The target is a thioesterase domain-containing protein, or one domain of it: MTEEIFEAIRRRVAEEPYAEKMGLKLVEVAEGYALVEMRFTEEMENIFGMAHGGAIFSLIDEAFEVASNSHGTVSVALSMSVTYVSSPKKGETLQAEAEEVSRSNRVATYDIRVKTAGGDLIAICQALVYRKRDPLPFI

The starting binder is an antibody Fv: VH: QVQLVQSGAEVKKPGASVKVSCKASGYTFTFYFIHWVRQAPGQGLEWMGRIGFESGITKYAPRLQDRVTMTRDTSTSTVYMELSSLRSEDTAVYYCARGGPNYIDYWGQGTTVTVSS VL: DVVMTQSPLSLPVTLGQPASISCKSSQSLLHSNGNAFLNWFQQRPGQSPRRLIYEISKRDSGVPDRFSGSGSGTDFTLKISRVEAEDVGVYYCMQSFGSPDTFGQGTRLEIK

The predicted pose of the binder on its target:
Amino acid sequence: MTEEIFEAIRRRVAEEPYAEKMGLKLVEVAEGYALVEMRFTEEMENIFGMAHGGAIFSLIDEAFEVASNSHGTVSVALSMSVTYVSSPKKGETLQAEAEEVSRSNRVATYDIRVKTAGGDLIAICQALVYRKRDPLPFI
Amino acid sequence: QVQLVQSGAEVKKPGASVKVSCKASGYTFTFYFIHWVRQAPGQGLEWMGRIGFESGITKYAPRLQDRVTMTRDTSTSTVYMELSSLRSEDTAVYYCARGGPNYIDYWGQGTTVTVSS
Amino acid sequence: DVVMTQSPLSLPVTLGQPASISCKSSQSLLHSNGNAFLNWFQQRPGQSPRRLIYEISKRDSGVPDRFSGSGSGTDFTLKISRVEAEDVGVYYCMQSFGSPDTFGQGTRLEIK
């Protein structure tokens, strides 16, 4: 059951059009946990030539989505608070690591951190989901 | 069924290093972490760190972070814990244990490491 | 580090009687009504630890229903409703909310 949930999530992320468009790759999933990576490309630059906050947020959101749905029931994002700490260099691979901090029947919170391969902190996020009873529709 | 089989007992001198292996079987390794926990004679349990099996990402107890290294070999489904600059107080049974980032569910049989002059 | 304090450290119990083990954390493991990452392990003599309880109160597979966990905030309890001879061993609580993961000192359960 638990492993079937993780297999199904990997399959759905591999088929997700937005993940393909952004180059989001699910590296690892475990219960309440996800690691997603994305290469920062020139197509992701903002008006200053630095990493677009929306691109960094897309990476965060993917890790958060996987981690929050890893229990096999549907979770809906309620809030996400992002602090951007530094800008990566073009061509760097970024990783978002999402870890579950707390979980009740109805609510769960997550810490998400974005780092470069060298360990430089790019962004942090605290996020909250509403937890439904419905099983994931694709399992 | 889930199995974690550890390498055999070791006797070391102070200042040496030890590398303990943990071979996993009976589950899909890519979805789990391996933790290392040690137990000195007559003492309780001390968490040393964890490694994500697929990613290789580690987290170490701050007290040990300068001396411990955890690695994995995905081709042999094996995790390694290496502890350097050994002292007599490092004498303990070393357990590997499967889990996630926030839990441990199955434990290996333990590896006795004795550090003596 | 989050310090986990168990009491009692030694618990002699008469067969068939209840047992209760306390585990207290140095800081809250819950924000409002959330589940803490609080686990209980049993280590029988000469054996590796075995998980009994996860998420404060959920019994692991194959764990008898005479074991129960409860608690919130900083105070957690493992109860055995009727102690059996096979329950001899050391019981540990563990938290995974704060880094690093930490265990209580252990409670040695013995039959009188």

The site spans a target helix bearing Glu3, Phe6 and Glu7, and strands that include Glu28 to Leu35 and Glu97 to Arg103. Binder residues are marked VH or VL and numbered sequentially along each chain. All structures and changes in binding described here are predictions, not measurements. Each variant is made from and compared with the reference, the best design so far, which is initially the starting Fv.

Problem: What is the effect of combining VH Phe31Tyr, VH Phe33Leu and VL Phe37Asn?

Solution: The combination is predicted to be strongly deleterious. In the reference, VH Phe31 lies against the target helix, VH Phe33 against target Ala30 and Tyr33, and VL Phe37 against target Glu100 and Val101. The variant cannot be placed reliably, so disrupted aromatic packing is only a plausible explanation.

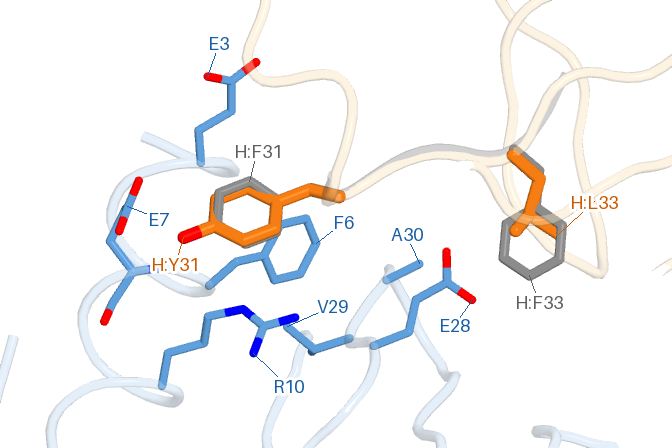
VH Phe31Tyr and Phe33Leu are overlaid on the reference pose near target Phe6 and Ala30, with old side chains gray, new ones orange and target residues blue. In every panel, a dashed line is a polar contact in that particular model; the text counts only contacts that most of the models share.

Problem: How does the binder fare with VH Tyr27His in CDR-H1 and VL Asn35Arg in CDR-L1?

Solution: It is expected to be a much weaker binder. VL residue 35 trades a backbone-to-backbone hydrogen bond with target Arg103 for a hydrogen bond to target Asn105. VH residue 27 loses its glancing contact with target Glu3, and neighboring VH Thr28 loses both hydrogen bonds to that glutamate. Either loop could account for the decline.

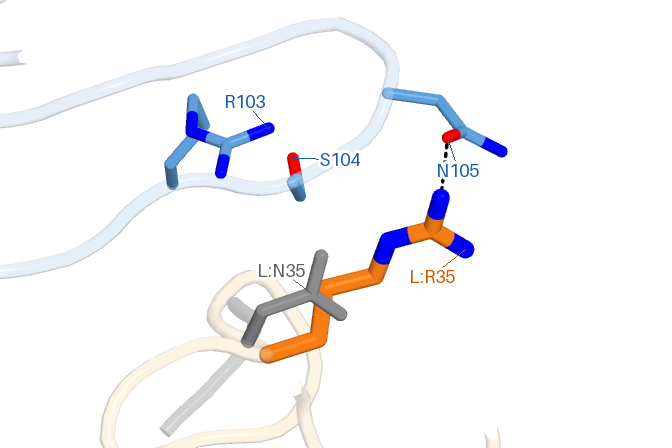
VL Asn35Arg is shown with target Arg103, Ser104 and Asn105.

Problem: What follows from VH Gly52Ala, VH Pro101Asn and VL Ser99Asn?

Solution: The change is computed to be highly favorable, and all three substitutions enter the reference. In CDR-H3, VH Asn101 keeps proline's packing against target Tyr33 and adds a hydrogen bond to target Glu99, which proline cannot donate. VH Ala52 only grazes the target, and VL Asn99 makes no lasting contact. The new bond is a likely contributor, though its effect is not isolated.

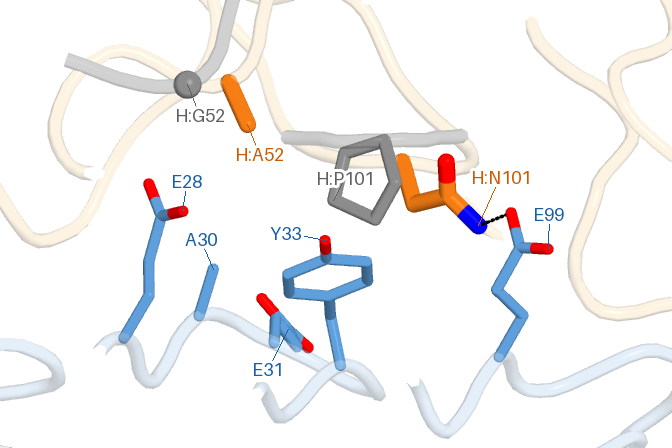
VH Pro101Asn and Gly52Ala appear beside target Glu28, Tyr33 and Glu99.

Problem: What happens when VH Phe31Tyr is paired with VH Asn101Ala?

Solution: This pair is predicted to be strongly deleterious. VH Tyr31 touches the same residues as phenylalanine, while VH Ala101 still meets target Tyr33 but cannot hydrogen-bond to target Glu99. The salt bridge from VH Lys59 to that glutamate also goes, as do hydrogen bonds to target Glu3 and Glu28. These losses may outweigh new contacts made by VL Asn33.

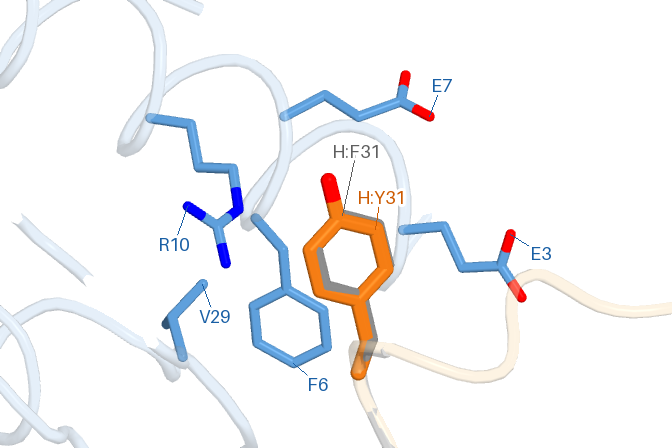
VH Phe31Tyr is shown among target Glu3, Phe6, Glu7 and Val29.

Problem: How do VH Phe53Ile and VL Gly34Val affect binding?

Solution: They are predicted to be beneficial, and both are carried forward. VH residue 53 keeps its backbone hydrogen bond to target Glu28. Where glycine merely brushes target Arg103, VL Val34 nestles against target Ser102, Arg103, Ser104 and Val107. Nearby, VL His31 gains a backbone hydrogen bond to target Ser102, and both it and VL Phe97 gain packing against target Val101. The branched valine may help seat CDR-L1, although the isoleucine could also contribute.

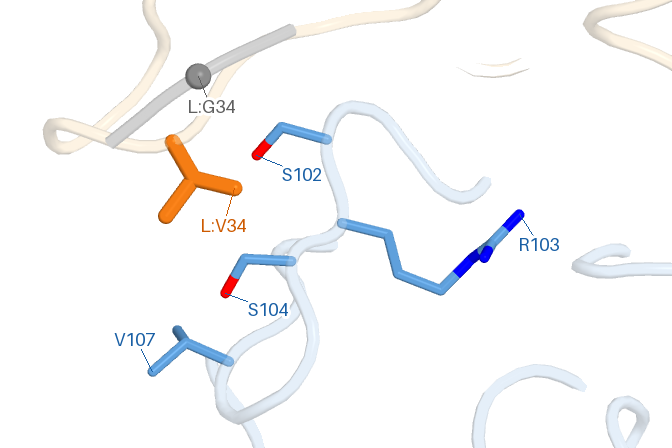
VL Gly34Val is shown with target Ser102, Arg103, Ser104 and Val107, the earlier binder overlaid on the new pose.

Problem: What do VH Phe33Gln and VL His31Asp do together?

Solution: The result is computed to be highly unfavorable, and no dependable complex emerges. In the reference, VL His31 rests against target Val101 and Thr109 and hydrogen-bonds to target Ser102 and Thr109. Aspartate removes its ring and brings negative charge to an acidic site, while VH Gln33 offers a polar amide in place of the ring beside target Ala30 and Tyr33. Both could be costly.

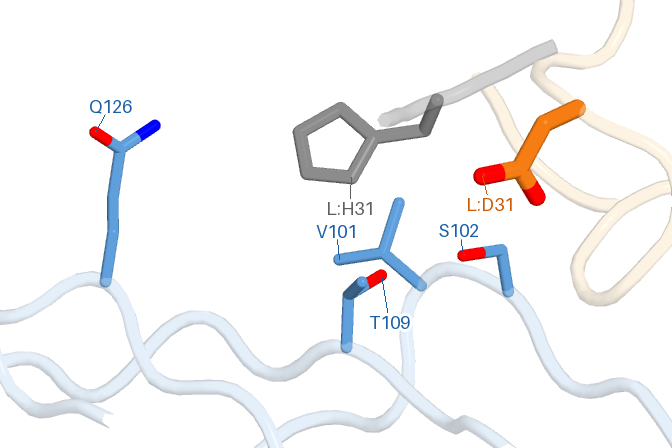
VL His31Asp is overlaid on the reference pose near target Val101, Ser102 and Thr109.

Problem: How does a variant with VH Tyr32Arg, Glu54Phe and Ile57Trp compare?

Solution: A much weaker binder is expected. In the reference, VH Tyr32 hydrogen-bonds to target Glu3, VH Glu54 lies against target Glu28, and VH Ile57 meets target Leu35 and Glu97. Two added aromatic side chains might crowd CDR-H2, but the variant's position is too uncertain to tell.

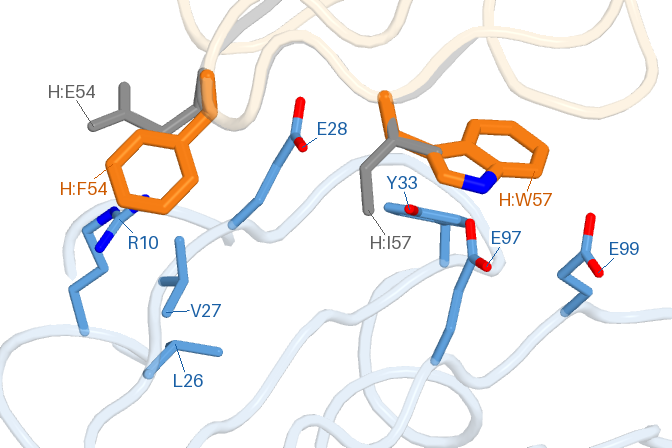
VH Ile57Trp and Glu54Phe are overlaid on the reference pose near target Glu28, Tyr33 and Glu97.

Problem: What is the outcome of VH Thr28Tyr with VL Phe37Trp and VL Lys58Trp?

Solution: The set is predicted to be strongly deleterious, with no clear binding arrangement. In the reference, VH Thr28 forms two hydrogen bonds to target Glu3, and VL Phe37 lies along target Glu100 to Arg103, so larger side chains may fit poorly. VL Lys58 has no persistent contact to lose.

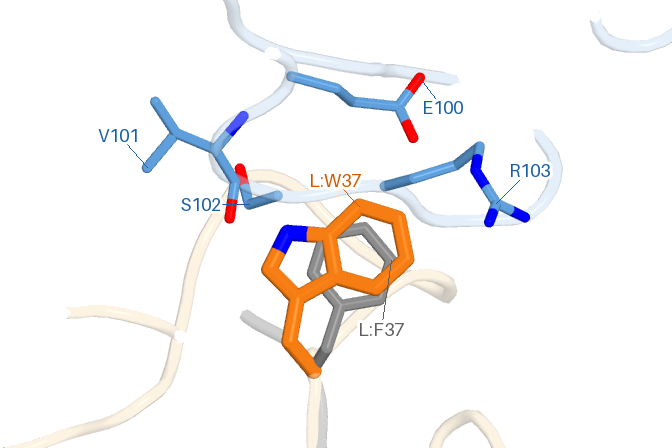
VL Phe37Trp is overlaid on the reference pose beside target Glu100 to Arg103.

Problem: Within CDR-L1, what comes of VL Val34Ser and Ala36Trp?

Solution: The pair is computed to be unfavorable. VL Trp36 gains packing against target Arg103, Ser104 and Asn105, but VL Ser34 only skims the patch that valine covers. VL His31 also loses its hydrogen bonds and its contact with target Val101. Bulk at the new position apparently fails to compensate.

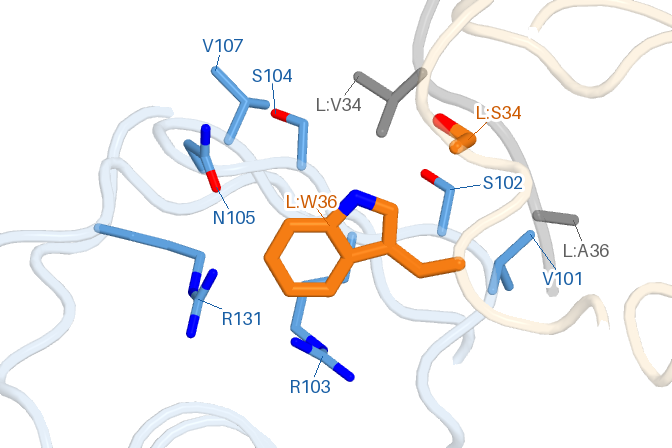
VL Val34Ser and Ala36Trp are shown with target Val101 to Asn105 and Val107.

Problem: How does binding respond to VH Phe31Arg and Ser55Ile?

Solution: The variant is expected to be a far weaker binder, and its contacts cannot be assigned reliably. Arginine might seem suited to target Glu3 and Glu7, but it replaces a ring that lies against both and against target Phe6. Isoleucine lacks the hydroxyl that VH Ser55 offers target Glu28. Either loss could matter.

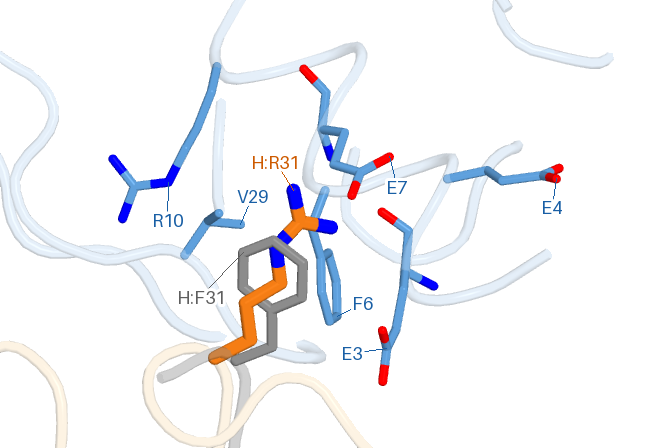
VH Phe31Arg is overlaid on the reference pose near target Glu3, Phe6 and Glu7.

Problem: What results from VH Tyr27His and Tyr32Phe, both in CDR-H1?

Solution: Together they are computed to be highly unfavorable. VH Phe32 still leans on target Glu3 but, lacking a hydroxyl, loses the hydrogen bond, while VH residue 27 remains peripheral. VL His31 also loses its hydrogen bonds, a change the local contacts do not explain.

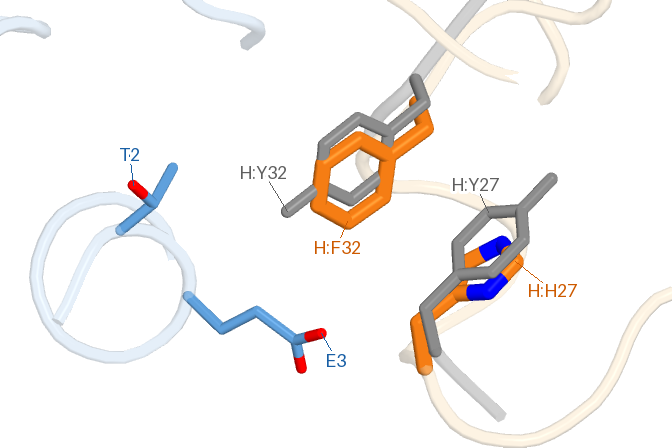
VH Tyr32Phe and Tyr27His appear beside target Thr2 and Glu3.

Problem: What is the effect of VH Phe33Val with VL Ser32Gly and VL Asn35Ser?

Solution: These substitutions are predicted to be strongly deleterious, leaving no trustworthy pose. Valine may be too short to reach across target Ala30 and Tyr33. VL Ser32 hardly meets the target and VL Asn35 bonds through its backbone, so any effect of replacing them may come through loop shape.

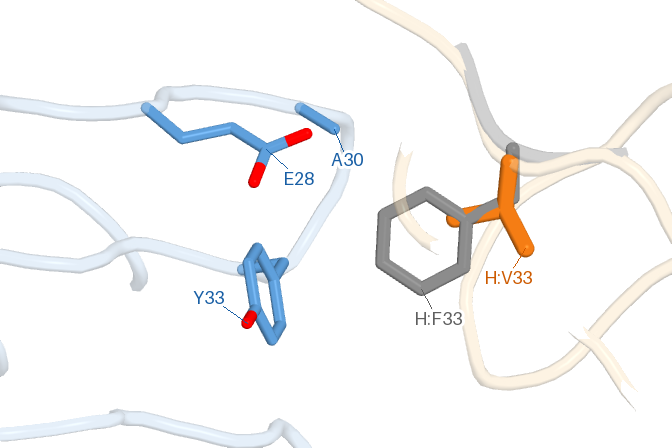
VH Phe33Val is overlaid on the reference pose near target Glu28, Ala30 and Tyr33.

Problem: How does VH Tyr32His fare alongside VL Ser32Arg?

Solution: This variant is expected to be a much weaker binder. VH His32 keeps a hydrogen bond to target Glu3 but loses tyrosine's packing. VL Arg32 finds no stable partner, and adjacent VL His31 loses its bonds to target Ser102 and Thr109. A new hydrogen bond from VH Tyr103 to target Glu31 seems insufficient to offset this.

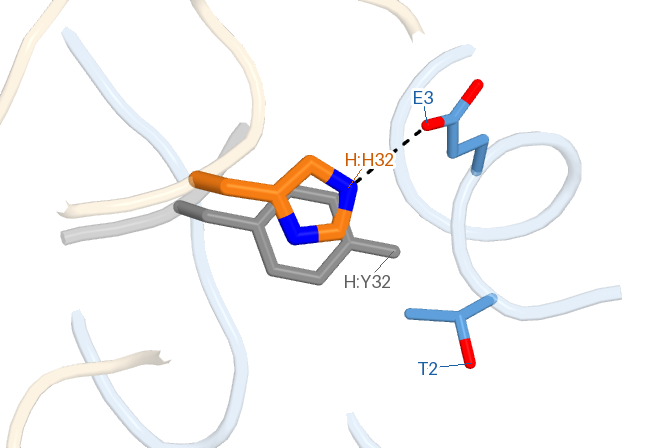
VH Tyr32His is shown with target Thr2 and Glu3.

Problem: What happens with VH Ala52Leu, VH Asn101Ser and VL Val34Gly?

Solution: The combination is computed to be highly unfavorable, and the complex is poorly defined. Glycine removes the VL side chain that covers target Ser102 to Ser104 and Val107. Serine may fall short of target Glu99, and leucine may crowd the space near target Glu28 and Tyr33.

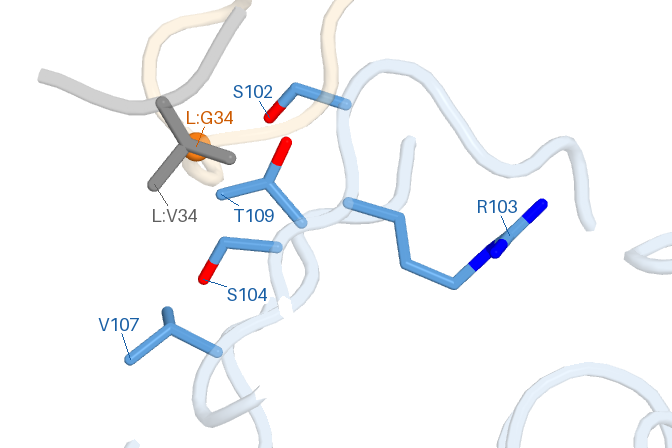
VL Val34Gly is overlaid on the reference pose near target Ser102, Arg103, Ser104 and Val107.

Problem: What follows from VH Tyr32Asn and VL Glu55Val?

Solution: A strongly deleterious effect is predicted. In CDR-L2, valine removes a negative charge close to target Glu31, but also gives up the salt bridge to target Arg103. Asparagine lacks the ring that VH Tyr32 sets against target Glu3. With no reliable pose, these explanations remain tentative.

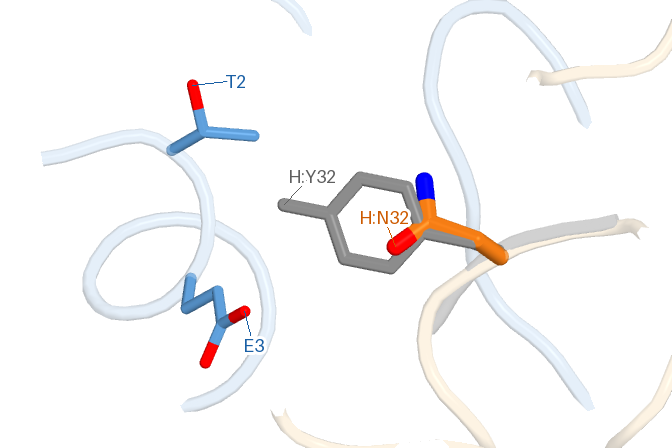
VH Tyr32Asn is overlaid on the reference pose beside target Thr2 and Glu3.

The best design overall carries VH Gly52Ala, Phe53Ile and Pro101Asn with VL Gly34Val and Ser99Asn. Its interface is modelled with confidence, and it is expected to be a much stronger binder than the starting Fv.

Its sequence is: VH: QVQLVQSGAEVKKPGASVKVSCKASGYTFTFYFIHWVRQAPGQGLEWMGRIAIESGITKYAPRLQDRVTMTRDTSTSTVYMELSSLRSEDTAVYYCARGGNNYIDYWGQGTTVTVSS VL: DVVMTQSPLSLPVTLGQPASISCKSSQSLLHSNVNAFLNWFQQRPGQSPRRLIYEISKRDSGVPDRFSGSGSGTDFTLKISRVEAEDVGVYYCMQSFGNPDTFGQGTRLEIK

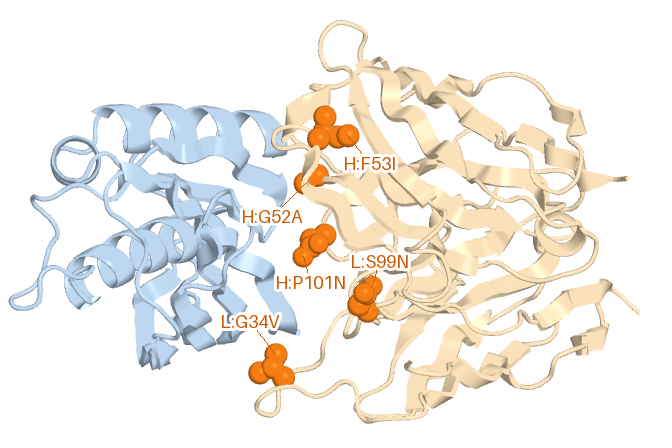
The whole final complex is shown with the target pale blue, the binder pale orange and side chains that differ from the start as orange spheres.

Against this target, the predictions favor hydrogen-bond donors and positive charges facing the glutamates. VH Thr28 and Tyr32 engage target Glu3, the CDR-H2 backbone and VH Ser55 engage target Glu28, and VH Arg50, Lys59 and Asn101 surround target Glu99. For packing, they favor phenylalanine at VH 31, VH 33 and VL 37. Along target Val101 to Thr109, they favor a compact hydrophobic side chain at VL 34, a histidine that both packs and hydrogen-bonds at VL 31, and an acid at VL 55 facing target Arg103.

The predictions argue against replacing the contacting aromatic rings, shrinking VL Val34 or VH Asn101, adding bulky residues to CDR-H2, or dislodging VL His31. Because every variant combines substitutions, these preferences are inferred from groups of changes and are not established for any position alone.